# Nanobody substitutions against the DjlA N-terminal domain

The target is a co-chaperone DjlA N-terminal domain-containing protein from Rhodospirillales.

Target sequence: MRQELQEIKVHIYEDGSISESELRLLRGLFAGGFGEEEAALLLDLNNVLSGEGLPEAFADLFVEMLAGYVVVDGAIDAARWEWMRSTMLNDNVIDAIELRLLGEIAARAKFVPDSLARYLK

Starting nanobody, numbered sequentially along the chain: DVQLVESGGGLVQPGGSLRLSCAASGRTFSNYPMGWFRQAPGKEREFVVAIGSDGSTLDAVSLEGRFTISRDNAKNTVYLQINSLRPEDTAVYYCASTDRKSPEALYYLIGKLYWGQGTLVTVSS

This is the structural model for those sequences.
């Protein structure tokens, strides 16, 4: 993970929450490109801070960016989905923001794989 | 109603080894990270080691690999193996747990952890 993203992650962790200014910074960074490192940053932030009462704007950003990363032209990218699933959905622990993301992926996808469908039943 | 109960502390000689246990109850143990902290007399509580639900570990770099965490999900128990004990390892050792999926939460969110009562380890010549 490039140093710029790592520095923001550590700063947010030390604060114990995500501020409005940190959200604006993240949106600005993501506007310049959103790849695997940026996706990993969002997953890491949620895996540490879920349960802090994360702001709705973070949940919106999380769902918007990760659904767009996984679903390309209505098709789930298998490699991105498998990577994200293994990182996010460990041992059947699913938080509210993650559940919202899974629903959005399913809504955008033309075909929902069994590996996703089992979380939505 | 998360409860953590440490055991296995005691008096040991320098160079010795000790195994601490932490019995957890009140939730599904296997889904969450667990960790160990210690607090020497007159010092702040410090992170020692954590283990994730996937078995991955996060160690304090300064401890030189002398501290090994493991877990037994069937017994809802986490262990701390301490080798090559030194007088500076004298401390109360605390088991900790978190509702978060990442063991990094044990390091960064210390004020939001569930804690045991601690077990005293004394290393004396």
């Amino acid at each position: 993970m490039r140093q710029e993203l790592q520095e923001i992650k550590v700063h947010i962790y030390e604060d114990g929450s995500i501020s409005e200014s940190e959200l604006r910074l993240l949106r600005g960074l993501f506007a310049g490109g959103f790849g695997e490192e940026e996706a990993a940053l969002l997953l890491d932030l949620n895996n540490v801070l879920s349960g802090e009462g994360l702001p709705e704007a973070f949940a919106d950003l999380f769902v918007e960016m990760l659904a767009g990363y996984v679903v390309v032209d209505g098709a789930i990218d298998a490699a991105r989905w498998e990577w994200m699933r293994s990182t996010m959905l460990n041992d059947n622990v699913i938080d509210a923001i993650e559940l919202r993301l899974l629903g959005e992926i399913a809504a955008r996808a033309k075909f929902v794989p069994d590996s996703l469908a089992r979380y939505l039943k | 109603d998360v409860q953590l109960v440490e055991s296995g502390g005691g008096l040991v000689q320098p160079g010795g080894s000790l195994r601490l246990s932490c019995a957890a109850s009140g939730r599904t143990f296997s889904n969450y990270p667990m960790g160990w902290f210690r607090q020497a007399p007159g010092k702040e509580r410090e992170f020692v080691v954590a283990i994730g639900s996937d078995g991955s570990t996060l160690d304090a770099v300064s401890l030189e690999g002398r501290f090994t965490i493991s877990r037994d999900n069937a017994k809802n128990t986490v262990y701390l193996q301490i080798n090559s004990l030194r007088p500076e390892d004298t401390a109360v050792y605390y088991c900790a747990s978190t509702d978060r999926k990442s063991p990094e939460a044990l390091y960064y969110l210390i004020g939001k952890l569930y804690w045991g009562q601690g077990t005293l380890v004394t290393v004396s010549s």

All structures and binding effects here are predictions; none is measured.

## CDR3 along the target's Asn47 to Glu52

Round 1 makes R100G, S102F and Y108A in the starting design, our baseline. Binder Arg100 hydrogen-bonds to the target's Val48 backbone and salt-bridges Glu52. Binder Ser102 pairs backbones with target Asn47, and binder Tyr108 rests against target Tyr13. Together the substitutions are predicted to weaken binding greatly. The variant has no reliable placement, and blame cannot be divided among them.

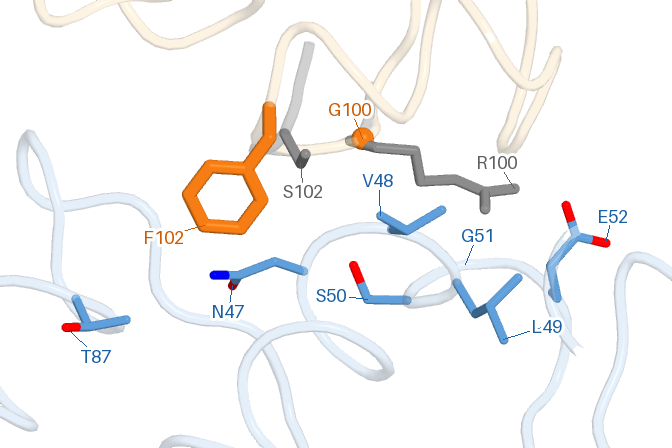
S102F and R100G, overlaid on the earlier pose near target Asn47, Val48 and Glu52, with old side chains gray, new ones orange and target residues blue. Only one of the repeated predictions is pictured each time, with dashes for its possible hydrogen bonds; the discussion ignores those that don't recur across predictions.

Round 2 combines N31Q, S102N and A105P. The binder's Asn31 lies against target Val93, Ser102 against Asn47 and Val48, and Ala105 grazes Val48. Applied to the baseline, the set is predicted to be highly detrimental. The new contacts are uncertain, though proline may restrict the CDR3 backbone.

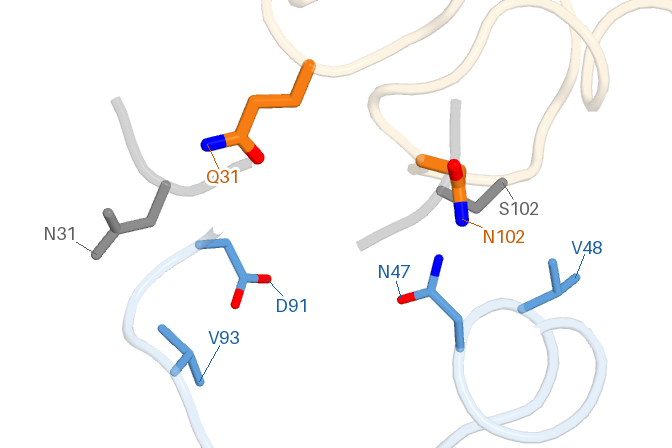
S102N and N31Q, with target Asn47, Val48, Asp91 and Val93.

Round 3 makes E104Y, where the binder's glutamate only brushes target Lys9, Tyr13 and Val48. With this change, binding would probably be compromised. The tyrosine cannot be placed with confidence, and such light starting contacts do not explain the loss.

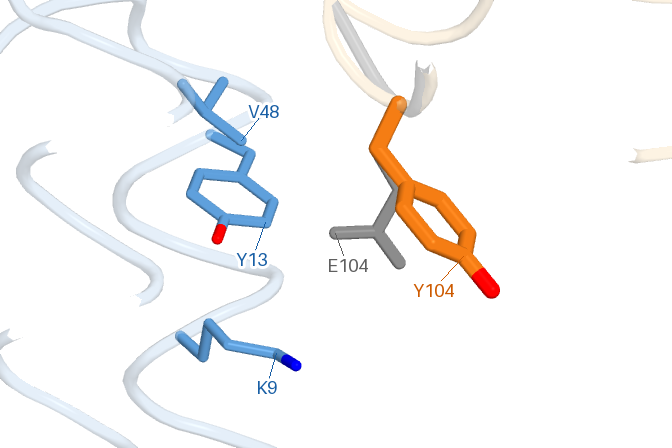
E104Y, overlaid on the earlier pose beside target Lys9, Tyr13 and Val48.

Round 4 pairs R100Q with S102N, altering the binder's salt bridge to target Glu52 and its contact with Asn47 and Val48. The pair weakens predicted binding sharply. No dependable pose emerges; losing the arginine's charge and reach may contribute, but neither substitution is tested alone.

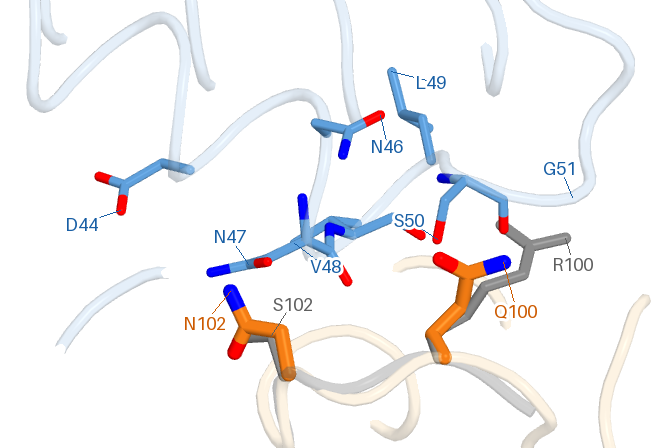
R100Q and S102N, overlaid on the earlier pose near target Asp44, Asn47 and Val48.

## The target's loop around Asn90 and the neighboring helices

Round 5 brings S53L, K101S and E104N. In the binder, Ser53 hydrogen-bonds to target Asn90, while Lys101 bonds to the backbones of Asn47, Met88 and Val93 and salt-bridges Glu98. Binder Glu104 makes only glancing contact. The combination is predicted to be detrimental, and its pose is unresolved. Serine presumably cannot span the sites that lysine links.

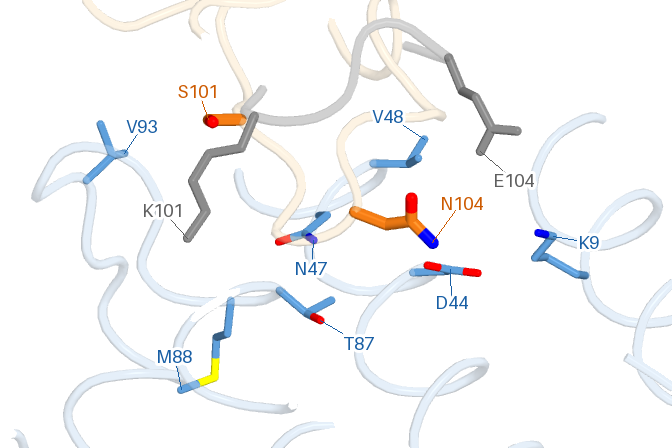
K101S and E104N, overlaid on the earlier pose near target Lys9, Asn47, Met88 and Val93.

Round 6 makes S53Y and Y108D, replacing the binder's partners for target Asn90 and Tyr13. Binding would probably be severely compromised. Without a trustworthy pose, I can only suggest that aspartate is a poor replacement for a ring lying against another ring.

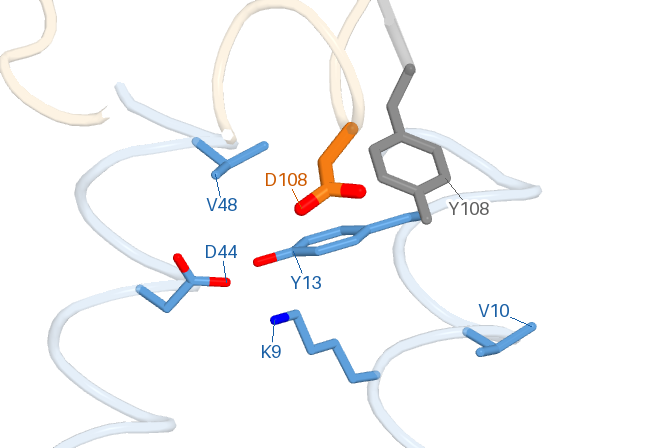
Y108D, with target Lys9, Val10 and Tyr13.

Round 7 combines N31Y, S53N and A105F, at binder positions that meet target Val93, bond to Asn90 and skim Val48, respectively. These are predicted to weaken binding greatly. The geometry is uncertain, but phenylalanine may be too large for the alanine's space.

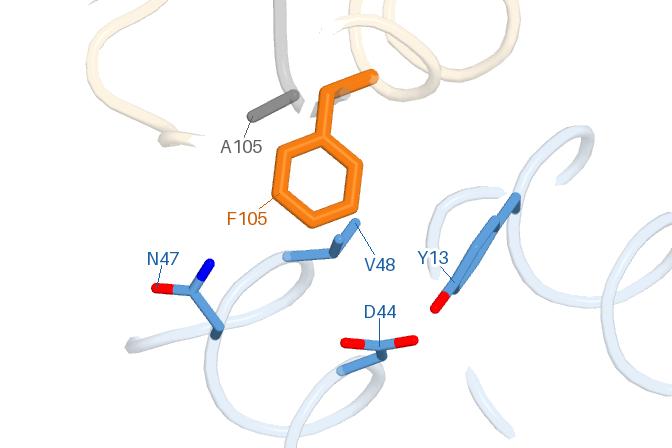
A105F, with target Tyr13, Asp44, Asn47 and Val48.

## CDR3 between the target's Lys9 and Glu52

Round 8 makes E104A, trimming the binder side chain that skims target Lys9, Tyr13 and Val48. This is predicted to be detrimental, with no settled pose. The glutamate might offer some attraction to Lys9 in this baseline, although no salt bridge is modelled.

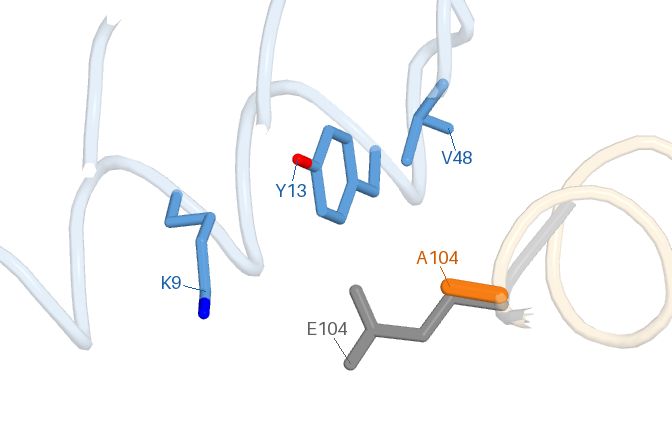
E104A, with target Lys9, Tyr13 and Val48.

Round 9 joins E104A with S53G and K112S. Beyond the glutamate's light contacts, this involves binder Ser53's bond to target Asn90 and binder Lys112's salt bridge to Glu52. Binding would probably be badly compromised. Placement is again unreliable, but the larger loss than with E104A alone suggests that Ser53, Lys112 or both help this baseline.

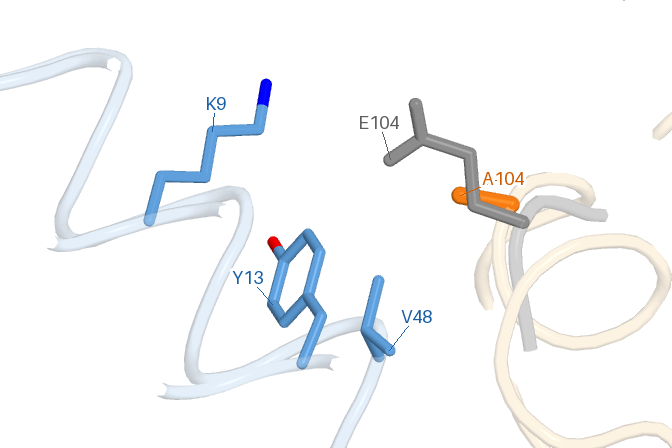
E104A in the round 9 variant, beside target Lys9, Tyr13 and Val48.

Round 10 makes L109Q, where the binder's leucine leans on target Val48. The substitution is expected to weaken binding. The glutamine's contacts are unclear; a polar amide probably suits valine less well than leucine does.

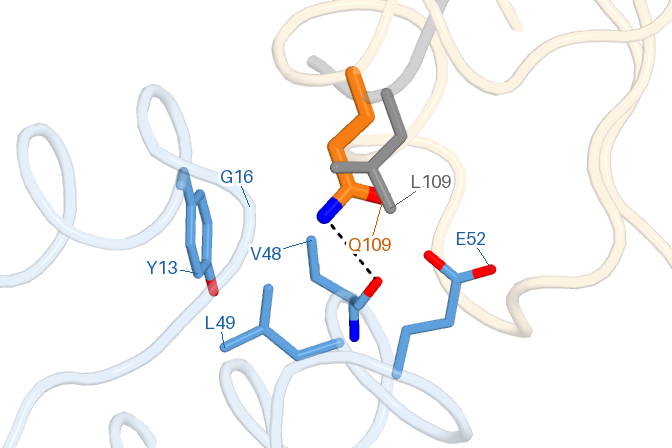
L109Q, with target Tyr13, Val48, Leu49 and Glu52.

Round 11 combines R100K, L109F and K112H. Binder Arg100 and Lys112 both salt-bridge target Glu52, and binder Leu109 touches Val48. The set is predicted to be detrimental and yields no firm pose. Lysine offers fewer hydrogen bonds than arginine, and histidine is mostly neutral, so the hold on Glu52 may loosen.

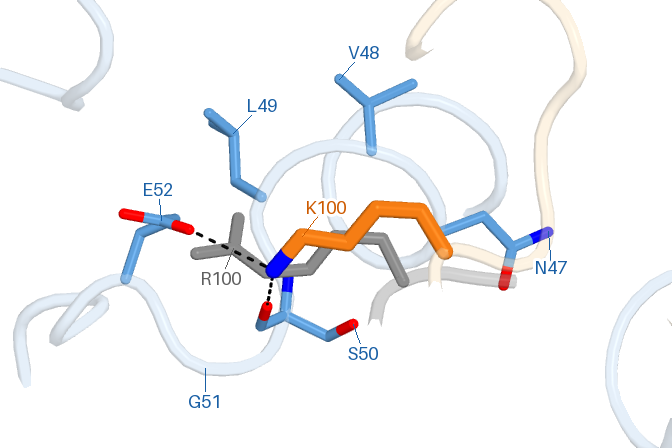
R100K, with target Asn47, Val48, Ser50 and Glu52.

## Binder position 102 and the target's Asn47

Round 12 makes S102I, at the binder serine that pairs backbones with target Asn47 and touches Val48. Binding would probably be severely compromised. The complex is poorly defined, but a branched, nonpolar side chain may disturb that close backbone approach.

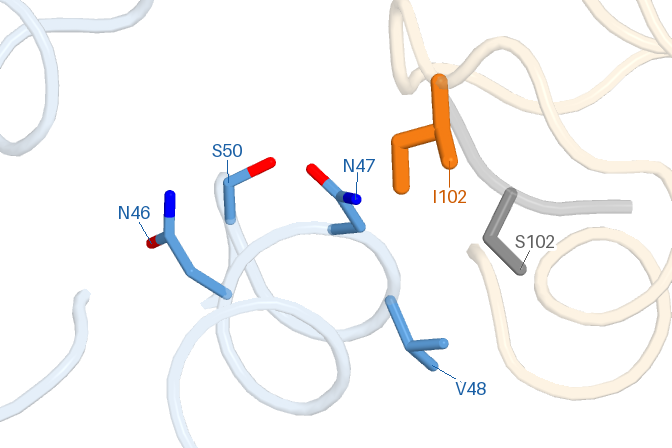
S102I, overlaid on the earlier pose near target Asn46, Asn47 and Val48.

Round 13 makes S102D, at the same serine beside target Asn47 and Val48. It is predicted to strengthen binding and becomes the baseline. The aspartate keeps the backbone bond and both contacts, despite the like charge of target Asp44 nearby. Binder Arg100 gains a bond to the target's Leu49 backbone, and binder Tyr108 reaches Glu14. Since the similarly sized asparagine appeared only in losing combinations, the charge may matter, though those rounds cannot establish it.

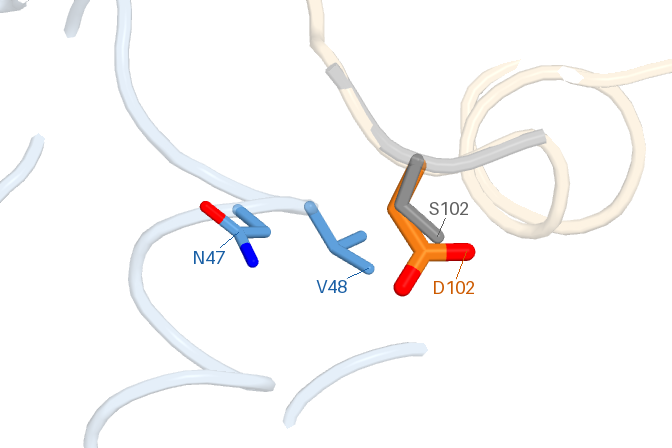
S102D, with target Asn47 and Val48.

## CDR1, CDR3 and the helix bearing target Tyr13

Round 14 adds N31F, E104Y and Y108F. In this baseline, binder Asn31 bonds to target Asn92 and touches Val93. Binder Glu104 grazes Tyr13 and Val48, and binder Tyr108 covers Val10, Tyr13 and Glu14. The trio is predicted to be beneficial and is carried forward.

The pose shifts. Binder Phe31 lies against target Asn90 and Asp91, Tyr104 against Gln6, Val10 and Tyr13, and Phe108 keeps its predecessor's partners. Binder Tyr32 gains a hydrogen bond to target Asp91. Binder Arg100 trades its bond to the Leu49 backbone for one to Asn47, while binder Lys101 loses its backbone pairing with Asn47. Broader aromatic coverage plausibly helps, but no single substitution earns the credit. E104Y alone lost in round 3, so its value seems to depend on the surrounding residues.

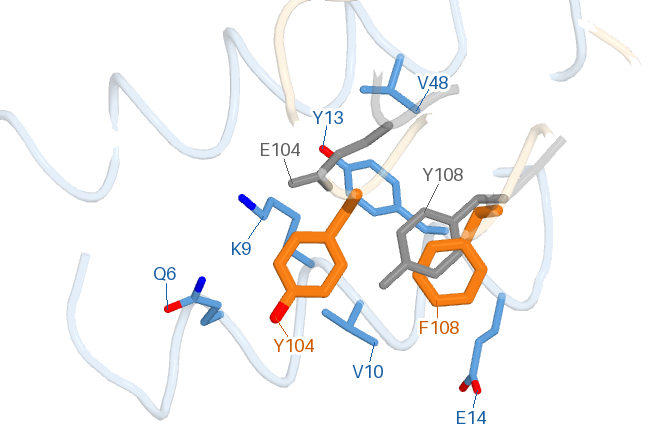
Y108F and E104Y, with target Gln6, Val10, Tyr13 and Glu14.

Round 15 makes D99N and L113G, at binder residues with no persistent target contact. Binding would probably be improved, and both join the baseline. Neither new residue steadily touches the target, yet binder Ala105 now settles against target Val48, and binder Ile110 against Tyr13 and Val48. I infer an indirect adjustment of CDR3, from either substitution or both.

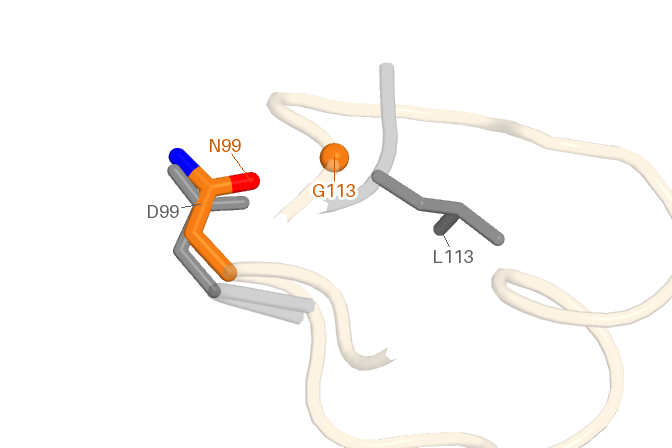
D99N and L113G, with no target residue close enough to draw.

Round 16 makes F31I and A105L. Binder Phe31 rests on target Asn90 and Asp91, and binder Ala105 on Val48. The pair is predicted to weaken binding greatly and leaves the pose uncertain. Leucine may crowd Val48, consistent with the losses when position 105 held proline or phenylalanine, although each came with other substitutions.

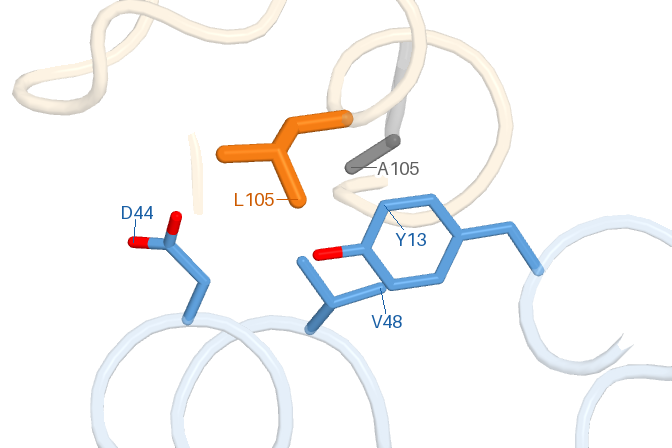
A105L, with target Tyr13, Asp44 and Val48.

## What the target wants

The best design comes from round 15 and carries N31F, D99N, S102D, E104Y, Y108F and L113G. It is predicted to bind far better than the start, with a confidently modelled interface.

Final sequence: DVQLVESGGGLVQPGGSLRLSCAASGRTFSFYPMGWFRQAPGKEREFVVAIGSDGSTLDAVSLEGRFTISRDNAKNTVYLQINSLRPEDTAVYYCASTNRKDPYALYFLIGKGYWGQGTLVTVSS

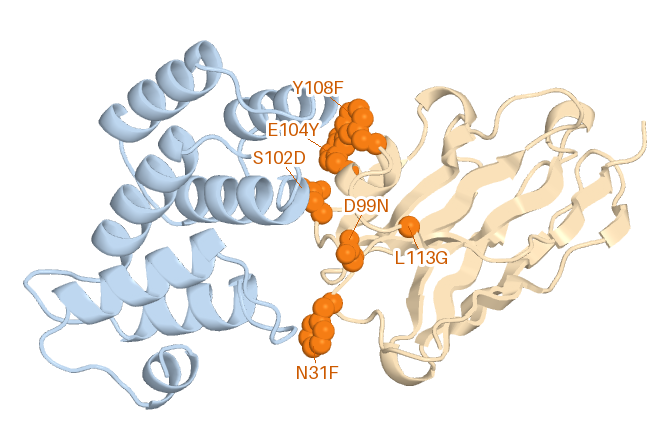
The final complex, with the target pale blue, the binder pale orange and side chains that differ from the start as orange spheres.

The predictions favor a nonpolar CDR3 surface over the target's Val10, Tyr13 and Val48. Binder Tyr104 and Phe108 supply the rings, Ile110 adds aliphatic contact, and Ala105 fits against Val48. Asn99 and Gly113, as a pair, appear to support this arrangement indirectly.

Beside that surface, they favor long, basic side chains at binder positions 100 and 101. Arg100 bonds to the target backbone at Asn47, Val48 and Ser50, while Lys101 bonds to Thr87, Met88 and Asn90 and salt-bridges Asp91. Position 102 suits aspartate, which in the final model salt-bridges target Lys9 and hydrogen-bonds to Tyr13. In CDR1, aromatic Phe31 and Tyr32 cover the target's Asn90 and Asp91.

The clearest things to avoid in the binder, from single substitutions in the starting design, are isoleucine at 102, glutamine at 109, and alanine or an unaccompanied tyrosine at 104. With less certainty, since the evidence comes from combinations, the predictions also disfavor shortening 100 or 101, enlarging 105, replacing Ser53 or Lys112, or removing the ring at 108.